# Side-chain replacements in a minibinder against a Nicotiana F-box/LRR protein

Target, the F-box/LRR-repeat protein 20-like from Nicotiana (possibly a single domain of it): MDDDALTKVALTCPNMEILDVSSCLSLTEAGIASILEVCNQIRNLQFEKCPLIKHIGEGSELPNVEVVSAVGSVINDEGLAVIGSRCSRLLKLNLDFCERVTTDGIQAMVKTCRSLRGIQLKKCLQVSINSLNSLLLSRGVKWTS

Starting minibinder, 81 residues: QPPVDDDVPLSLLLASDNRLFIAANGRERSVRLNPNEDQRYRFRIDDDDEIIIIVRNGRLRIRLRFDDGDQIILSMPLRAQ

Co-folded model of the target and the binder:
Amino acid sequence: MDDDALTKVALTCPNMEILDVSSCLSLTEAGIASILEVCNQIRNLQFEKCPLIKHIGEGSELPNVEVVSAVGSVINDEGLAVIGSRCSRLLKLNLDFCERVTTDGIQAMVKTCRSLRGIQLKKCLQVSINSLNSLLLSRGVKWTS
Amino acid sequence: QPPVDDDVPLSLLLASDNRLFIAANGRERSVRLNPNEDQRYRFRIDDDDEIIIIVRNGRLRIRLRFDDGDQIILSMPLRAQ
């Protein structure tokens, strides 16, 4: 199974509201980007433990996405910025075990993503929760770590 | 209208009457889905590839499982009848 097959599935089911591609070892950034350009009804996106996805690709606004889970993925600070800019109504972001995100990346994304209400940061080894507390509290964002 | 292409290994279409059409490896089949029932179907596409279809609480969940360990889960509400 590769990106082309996943893209064809997305083209035939454009009204999906939940897409979970977690543990898809062959799915790349280009594949998920293609799916997201077709499926504008997605509210919940999960790409947990996807080893080839550093971000969801640049593109149009994802107006219905409210929940993103990238637990244990290779998402980086550029990927966070893309999520924050494309997902204008994002409520919850799970980054547990994402070892490539940093304090600076989280700060920048939270400042951009004004809708965010909750963030999970368990075992984000490059993130200092102490450095984030003031920002998260002032923004009313609940966090776990 | 679903695309008709010899190179498409899998095609899914949920019609407005909640009939799910599945085309894979030159085979076509369909199942009637009812939002008021719990339903479960399993179709093999290939030696190791399969589709699991679950209707529960008025929602359709489709799990695609592949021989390389990849899986994809799609979910959407069914249309009220």

The site lay near the start of the target sequence and comprised a helix bearing Val9 and Thr12, a strand from Glu17 to Ser22, and loop residues including Met1, Cys13, Met16 and Cys24. The binder's seventh strand paired with the target strand through backbone hydrogen bonds from Ile73 and Ser75. Hydrophobic binder side chains covered the neighboring surface, and binder Arg59 formed a salt bridge with target Glu17.

Every structure and outcome described here was computed, and none was measured. Each step was compared with the reference, meaning the best design up to that point.

## Step 1: Ser75Arg/Met76Leu

This pair of replacements was computed to be unfavorable and was dropped. In the binder's pairing strand, Ser75 had made backbone hydrogen bonds to target Glu17 and Ile18, while Met76 lay against target Cys13 and Met16. The variant could not be placed reliably, so neither the bulky arginine nor the shorter, branched leucine could be singled out.

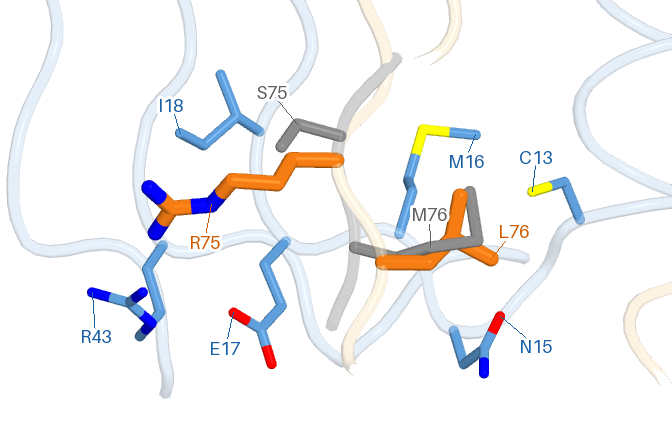
Ser75Arg/Met76Leu near target Cys13, Met16, Glu17 and Ile18, with old side chains in gray, new ones in orange and target residues in blue. The close-ups each come from a single predicted structure, whose polar contacts are dashed; some don't hold up in repeat predictions, and the text doesn't count them.

## Step 2: Leu10Glu

Predicted affinity was about the same with Leu10Glu, and the reference stood. Leu10, in a binder loop, had rested on Val9 of the target helix. A carboxylate would ordinarily be a poor partner for valine, but the variant's pose was uncertain and the contacts did not explain the tolerance.

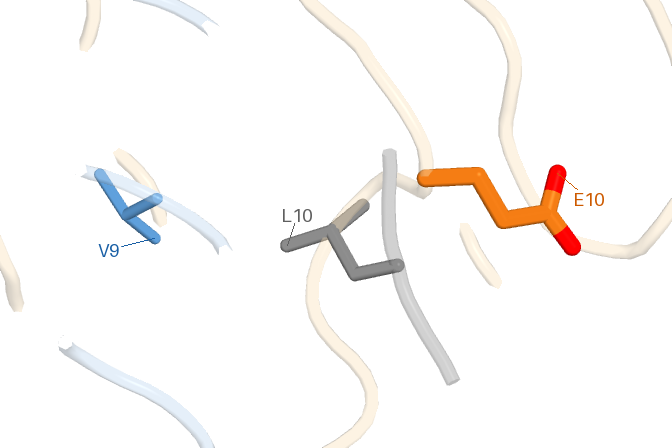
Leu10Glu beside target Val9.

## Step 3: Val8Asp/Phe66Tyr

Val8Asp/Phe66Tyr was computed to be neutral and was not kept. Binder loop residue Val8 had touched target Lys8, whereas the aspartate found no lasting partner, despite its complementary charge. In the sixth strand, Tyr66 met target Met1 as the phenylalanine had, suggesting that the added hydroxyl mattered little.

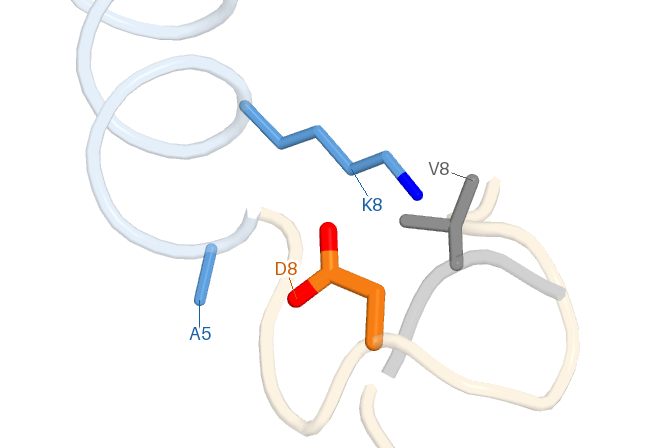
Val8Asp with target Ala5 and Lys8.

## Step 4: Ile72Val/Ser75Leu

These two replacements left predicted affinity essentially unchanged, so the reference remained. Binder Val72 preserved the isoleucine's contacts with target Leu6 and Val21 and also reached Met1. Leu75 retained the serine's backbone bonds to target Glu17 and Ile18, which fits the fact that strand pairing uses main-chain atoms.

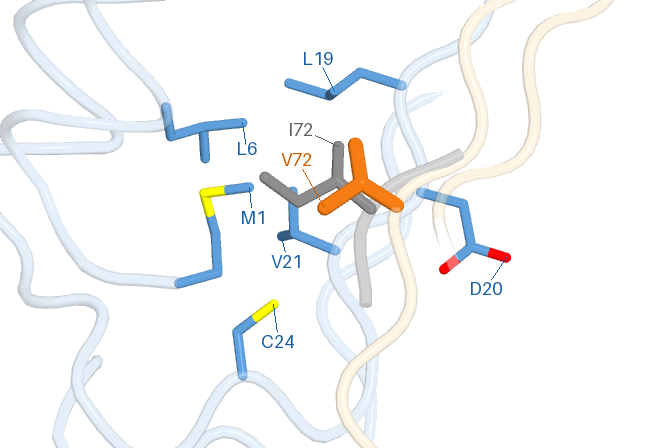
Ile72Val among target Met1, Leu6, Val21 and Cys24.

## Step 5: Leu10Ile/Asp70Tyr

Predicted affinity fell with Leu10Ile/Asp70Tyr, and both were discarded. Binder Leu10 had contacted target Val9, while Asp70, at the start of the pairing strand, had touched target Cys24 and hydrogen-bonded to the Leu25 backbone. A rigid ring may have fitted that loop poorly, but no dependable pose emerged and the two effects were not separated.

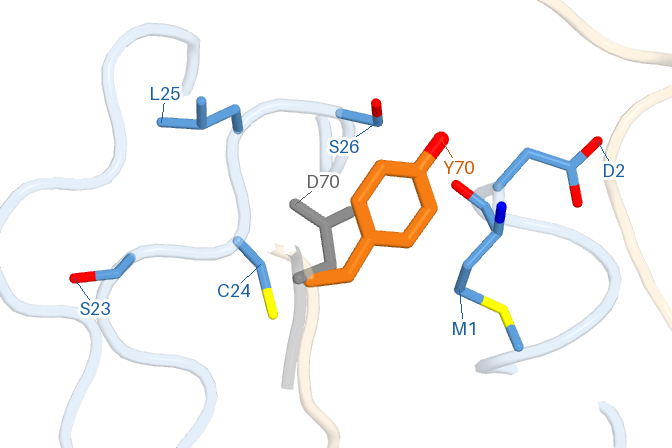
Asp70Tyr, laid onto the earlier design's pose, near target Met1, Cys24 and Leu25.

## Step 6: Asp68Ala

Asp68Ala made no appreciable computed difference and was not adopted. The aspartate, in the binder loop preceding the pairing strand, had hydrogen-bonded to the backbone of target Met1. Alanine's side chain cannot do so, which hinted that the bond was dispensable, although the variant's placement was doubtful.

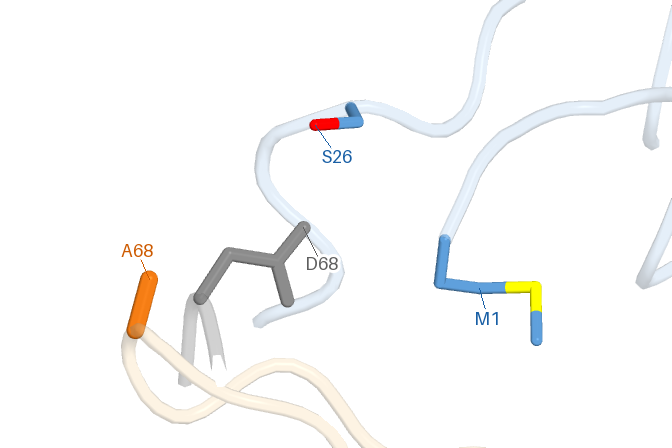
Asp68Ala, laid onto the earlier design's pose, with target Met1 and Ser26.

## Step 7: Asp68Leu

With leucine at the same position, predicted affinity again held level and the reference stayed. The bond to target Met1 disappeared, and Leu68 made no consistent contact in its place. Taken with the alanine result, this suggested that the position contributed little.

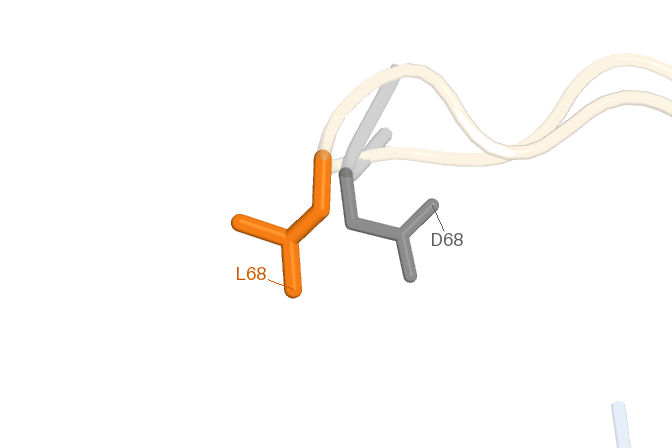
Asp68Leu, with the old binder laid onto the new pose and no target residue close enough to be drawn.

## Step 8: Leu64Asp/Pro77Lys

The combination was computed to be roughly neutral and was left behind. Leu64, in the binder's sixth strand, had contacted target Val9, and Pro77, at the end of the pairing strand, had leaned on target Glu17. A lysine near that glutamate might have offset a lost hydrophobic contact, but the pose was too uncertain to show it.

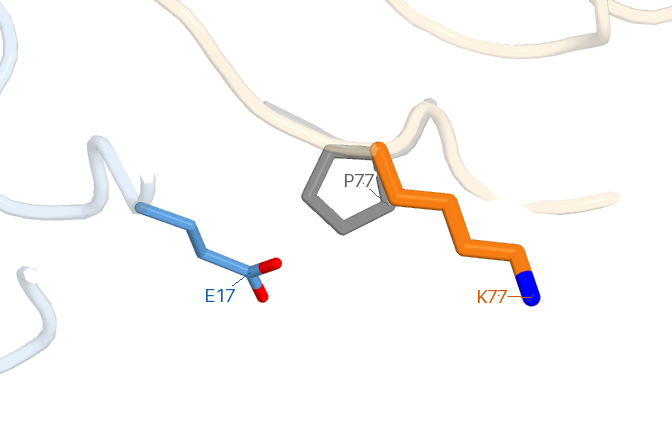
Pro77Lys, laid onto the earlier design's pose, beside target Glu17.

## Step 9: Leu12Tyr/Pro77Arg

Leu12Tyr/Pro77Arg lowered predicted affinity and was rejected. Leu12, in the binder's first strand, had made a backbone hydrogen bond to target Thr12 and touched Cys13. Arg77 offered a positive charge where proline had met target Glu17, but without a trustworthy pose there was no evidence of a salt bridge, nor of which replacement was responsible.

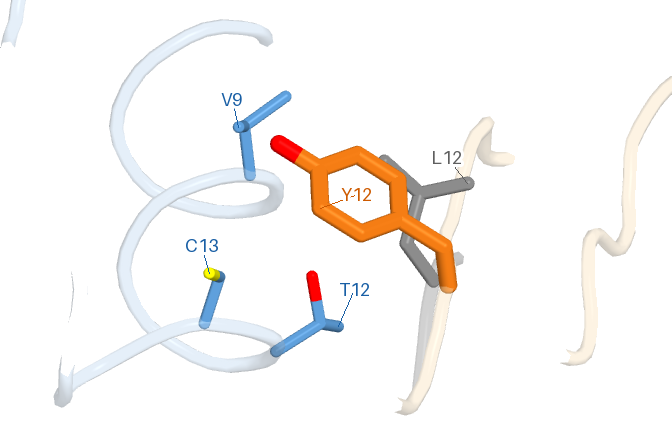
Leu12Tyr near target Val9, Thr12 and Cys13.

## Step 10: Leu74Ile/Ser75Gln

This pair was computed to be favorable and became the reference. Binder Ile74 lay against target Met16 as the leucine had, and Gln75 kept the backbone bonds to target Glu17 and Ile18 along with the Ile18 contact. Binder Met76 lost its contact with target Met16. The contacts thus did not explain the gain. Both new residues suit strands well and may have steadied the pairing, but neither was tested alone.

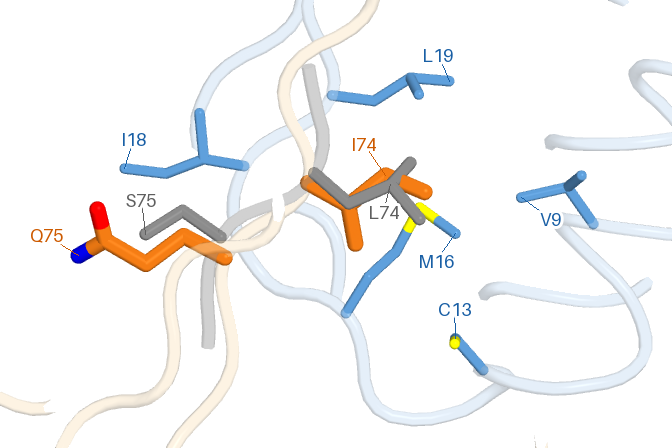
Leu74Ile/Ser75Gln with target Val9, Cys13, Met16, Ile18 and Leu19.

## Step 11: Ile74Thr

Predicted affinity was far lower with Ile74Thr, so the isoleucine stayed. The binder, which had contacted target Met16 through this residue, no longer took a well-defined position. Threonine is branched like isoleucine but smaller and polar, so the position probably needed hydrophobic bulk, which both leucine and isoleucine supplied.

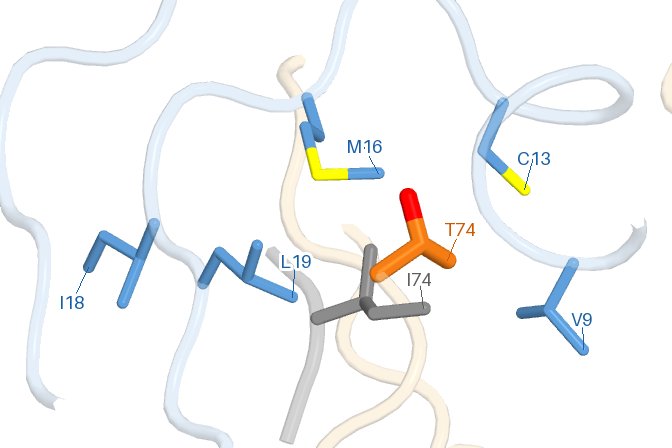
Ile74Thr, laid onto the earlier design's pose, among target Val9, Cys13, Met16 and Leu19.

## Step 12: Leu12Tyr

On its own, Leu12Tyr was computed to be unfavorable and was not retained. The tyrosine touched target Cys13, but the backbone hydrogen bond to target Thr12 was lost. The large ring may have pushed the binder's main chain away from the helix end, and it could also have contributed to the result in step 9.

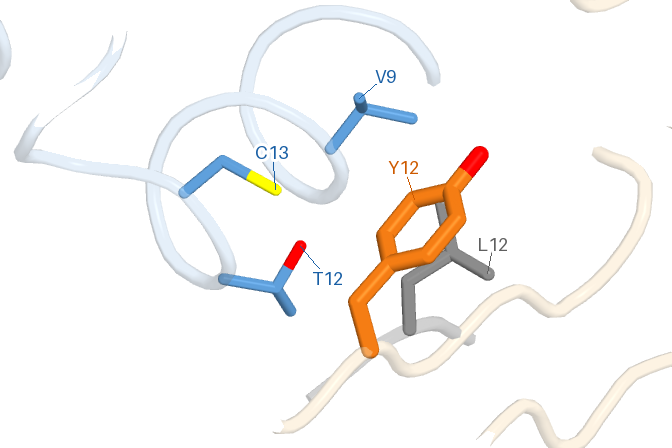
Leu12Tyr alongside target Val9, Thr12 and Cys13.

## Step 13: Gln71Glu/Ile72Tyr

A large drop in predicted affinity followed Gln71Glu/Ile72Tyr, and the reference was unchanged. In the pairing strand, Gln71 had only grazed target Asp20 and Ser22, while Ile72 sat against target Met1, Leu6 and Val21. The variant had no reliable pose. The glutamate may have repelled Asp20, the tyrosine may have overfilled a space suited to isoleucine or valine, or both.

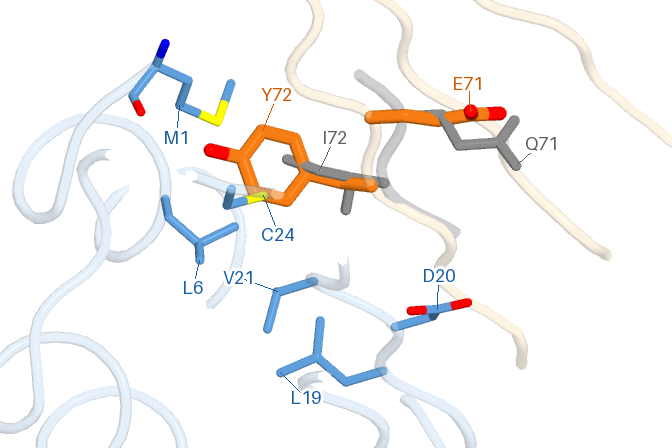
Gln71Glu/Ile72Tyr near target Met1, Leu6, Asp20 and Val21.

## Step 14: Asp70Glu

Asp70Glu raised predicted affinity and was carried forward. In the reference, binder Asp70 had come to make only marginal contact, with target Ser23. Glutamate hydrogen-bonded to the backbone of target Met1 and lay against Cys24. With the charge unchanged, the reach of the extra methylene was the likely benefit.

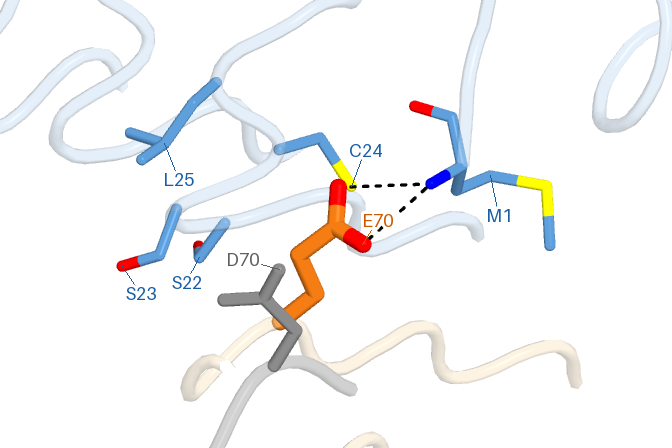
Asp70Glu with target Met1, Ser23 and Cys24.

## Step 15: Asp7Ile/Glu70Arg

These replacements were computed to be unfavorable, and neither was kept. Binder loop residue Asp7 had brushed target Lys8, and isoleucine made no stable contact. Arg70 touched target Ser23 but gave up the glutamate's interactions with Met1 and Cys24, while binder Phe66 also lost target Met1. Weaker coverage of Met1 was a plausible cause, although the replacements were not tested separately.

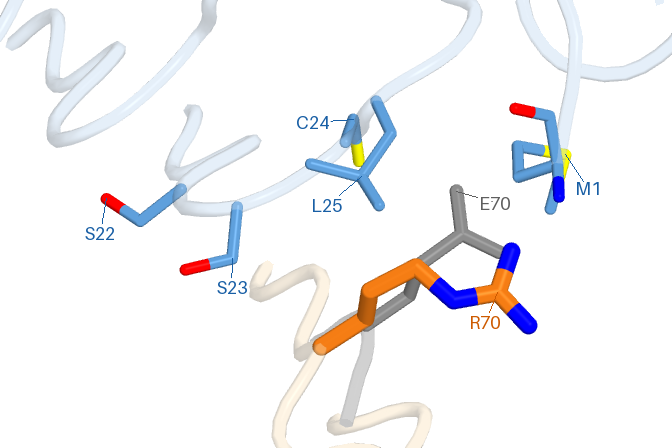
Glu70Arg with target Met1, Ser23 and Cys24.

## Step 16: Asp7Glu/Met76Glu

Asp7Glu/Met76Glu was computed to be strongly unfavorable and was dropped. The first replacement was conservative, at a binder position that scarcely reached target Lys8. The second put a charge where methionine had covered target Cys13, not far from the acidic Glu17. That made Met76Glu the likelier cause, but the variant gave no credible pose to confirm it.

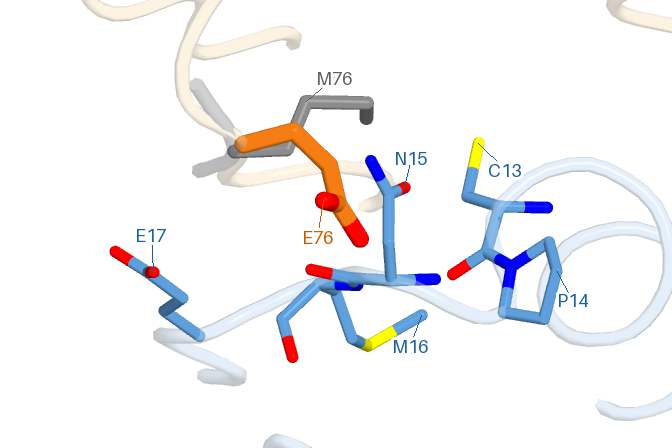
Met76Glu, laid onto the earlier design's pose, near target Cys13, Met16 and Glu17.

## Step 17: Ser11Glu/Gln71Arg

Predicted affinity was higher with Ser11Glu/Gln71Arg, which became the reference. Position 11, in the binder's first strand, had no persistent target contact before or after. Gln71 had only skimmed the target, whereas Arg71 formed a salt bridge with target Asp20 and hydrogen bonds to Ser22, including one between backbones that extended the strand pairing. Binder Leu10 lost its contact with target Val9. The new interactions pointed to the arginine, though it was not tested in isolation.

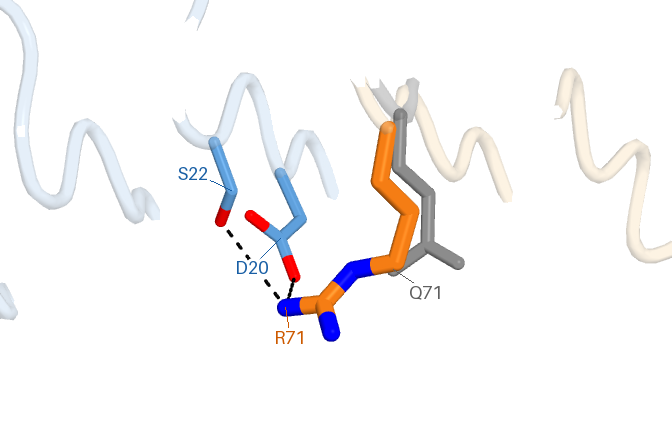
Gln71Arg beside target Asp20 and Ser22.

## Step 18: Leu12Val/Ile51Val

This pair was computed to be favorable, and both replacements were retained. Binder Val12 kept the backbone bond to target Thr12 and added contact with Cys13. Binder Leu10 regained target Val9 and also met Met1, while Ile72 lost target Leu6. Position 51, in the fifth strand, made no regular target contact with either side chain. A compact residue at 12 may have let the binder settle closer to the helix, consistent with the tyrosine result, but an indirect effect of Val51 remained possible.

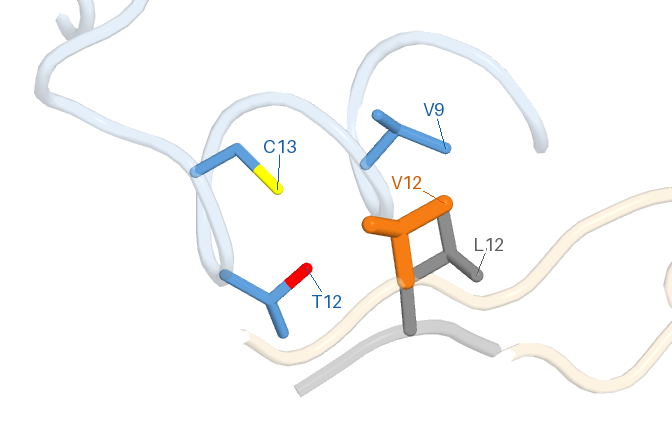
Leu12Val with target Val9, Thr12 and Cys13.

## Step 19: Glu70Met

Glu70Met gave a higher predicted affinity and was adopted. The methionine gave up the hydrogen bond to the backbone of target Met1, kept contact with Met1 and Cys24, and added Ser23. A flexible, uncharged side chain probably suited these sulfur-containing neighbors better than a carboxylate, which is costly to remove from water.

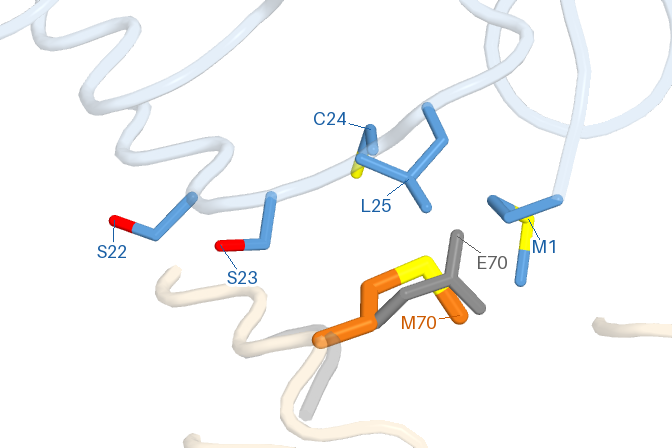
Glu70Met among target Met1, Ser23 and Cys24.

## The final design

The best design overall carried Ser11Glu/Leu12Val/Ile51Val/Asp70Met/Gln71Arg/Leu74Ile/Ser75Gln. Its predicted affinity was far higher than that of the starting binder, and its interface was modelled with confidence.

Final sequence: QPPVDDDVPLEVLLASDNRLFIAANGRERSVRLNPNEDQRYRFRIDDDDEVIIIVRNGRLRIRLRFDDGMRIIIQMPLRAQ

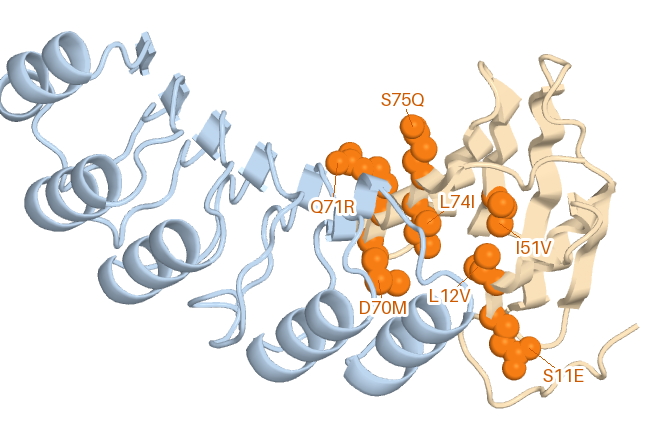
The whole final complex, with the target in pale blue, the binder in pale orange and the side chains that differ from the start as orange spheres.

## What this target wants from a binder

The predictions favored a binder strand paired with target residues 17 to 22, through backbone bonds from positions 71, 73 and 75. Along it, they favored medium-sized hydrophobic side chains: methionine at 70 against target Met1, Ser23 and Cys24, isoleucine or valine at 72 near Met1, isoleucine at 74 against Met16, and methionine at 76 against Cys13. The preferred design met the target's acidic residues with arginines, binder Arg71 pairing with Asp20 and Glu48, and binder Arg59 with Glu17. At the target helix, the predictions favored a compact valine at binder position 12 that preserved the backbone bond to Thr12, while binder Pro9 and Leu10 covered target Met1, Ala5 and Val9. Binder position 68 appeared tolerant, and position 75 accepted serine, leucine or glutamine.

The clearest replacements to avoid, by these predictions, were the small polar threonine at binder position 74 and the bulky tyrosine at 12. Tyrosine or arginine at 70, glutamate at 71 or 76, and tyrosine at 72 were also suspect, but each appeared only alongside another replacement, as did Arg75, Leu76 and Arg77.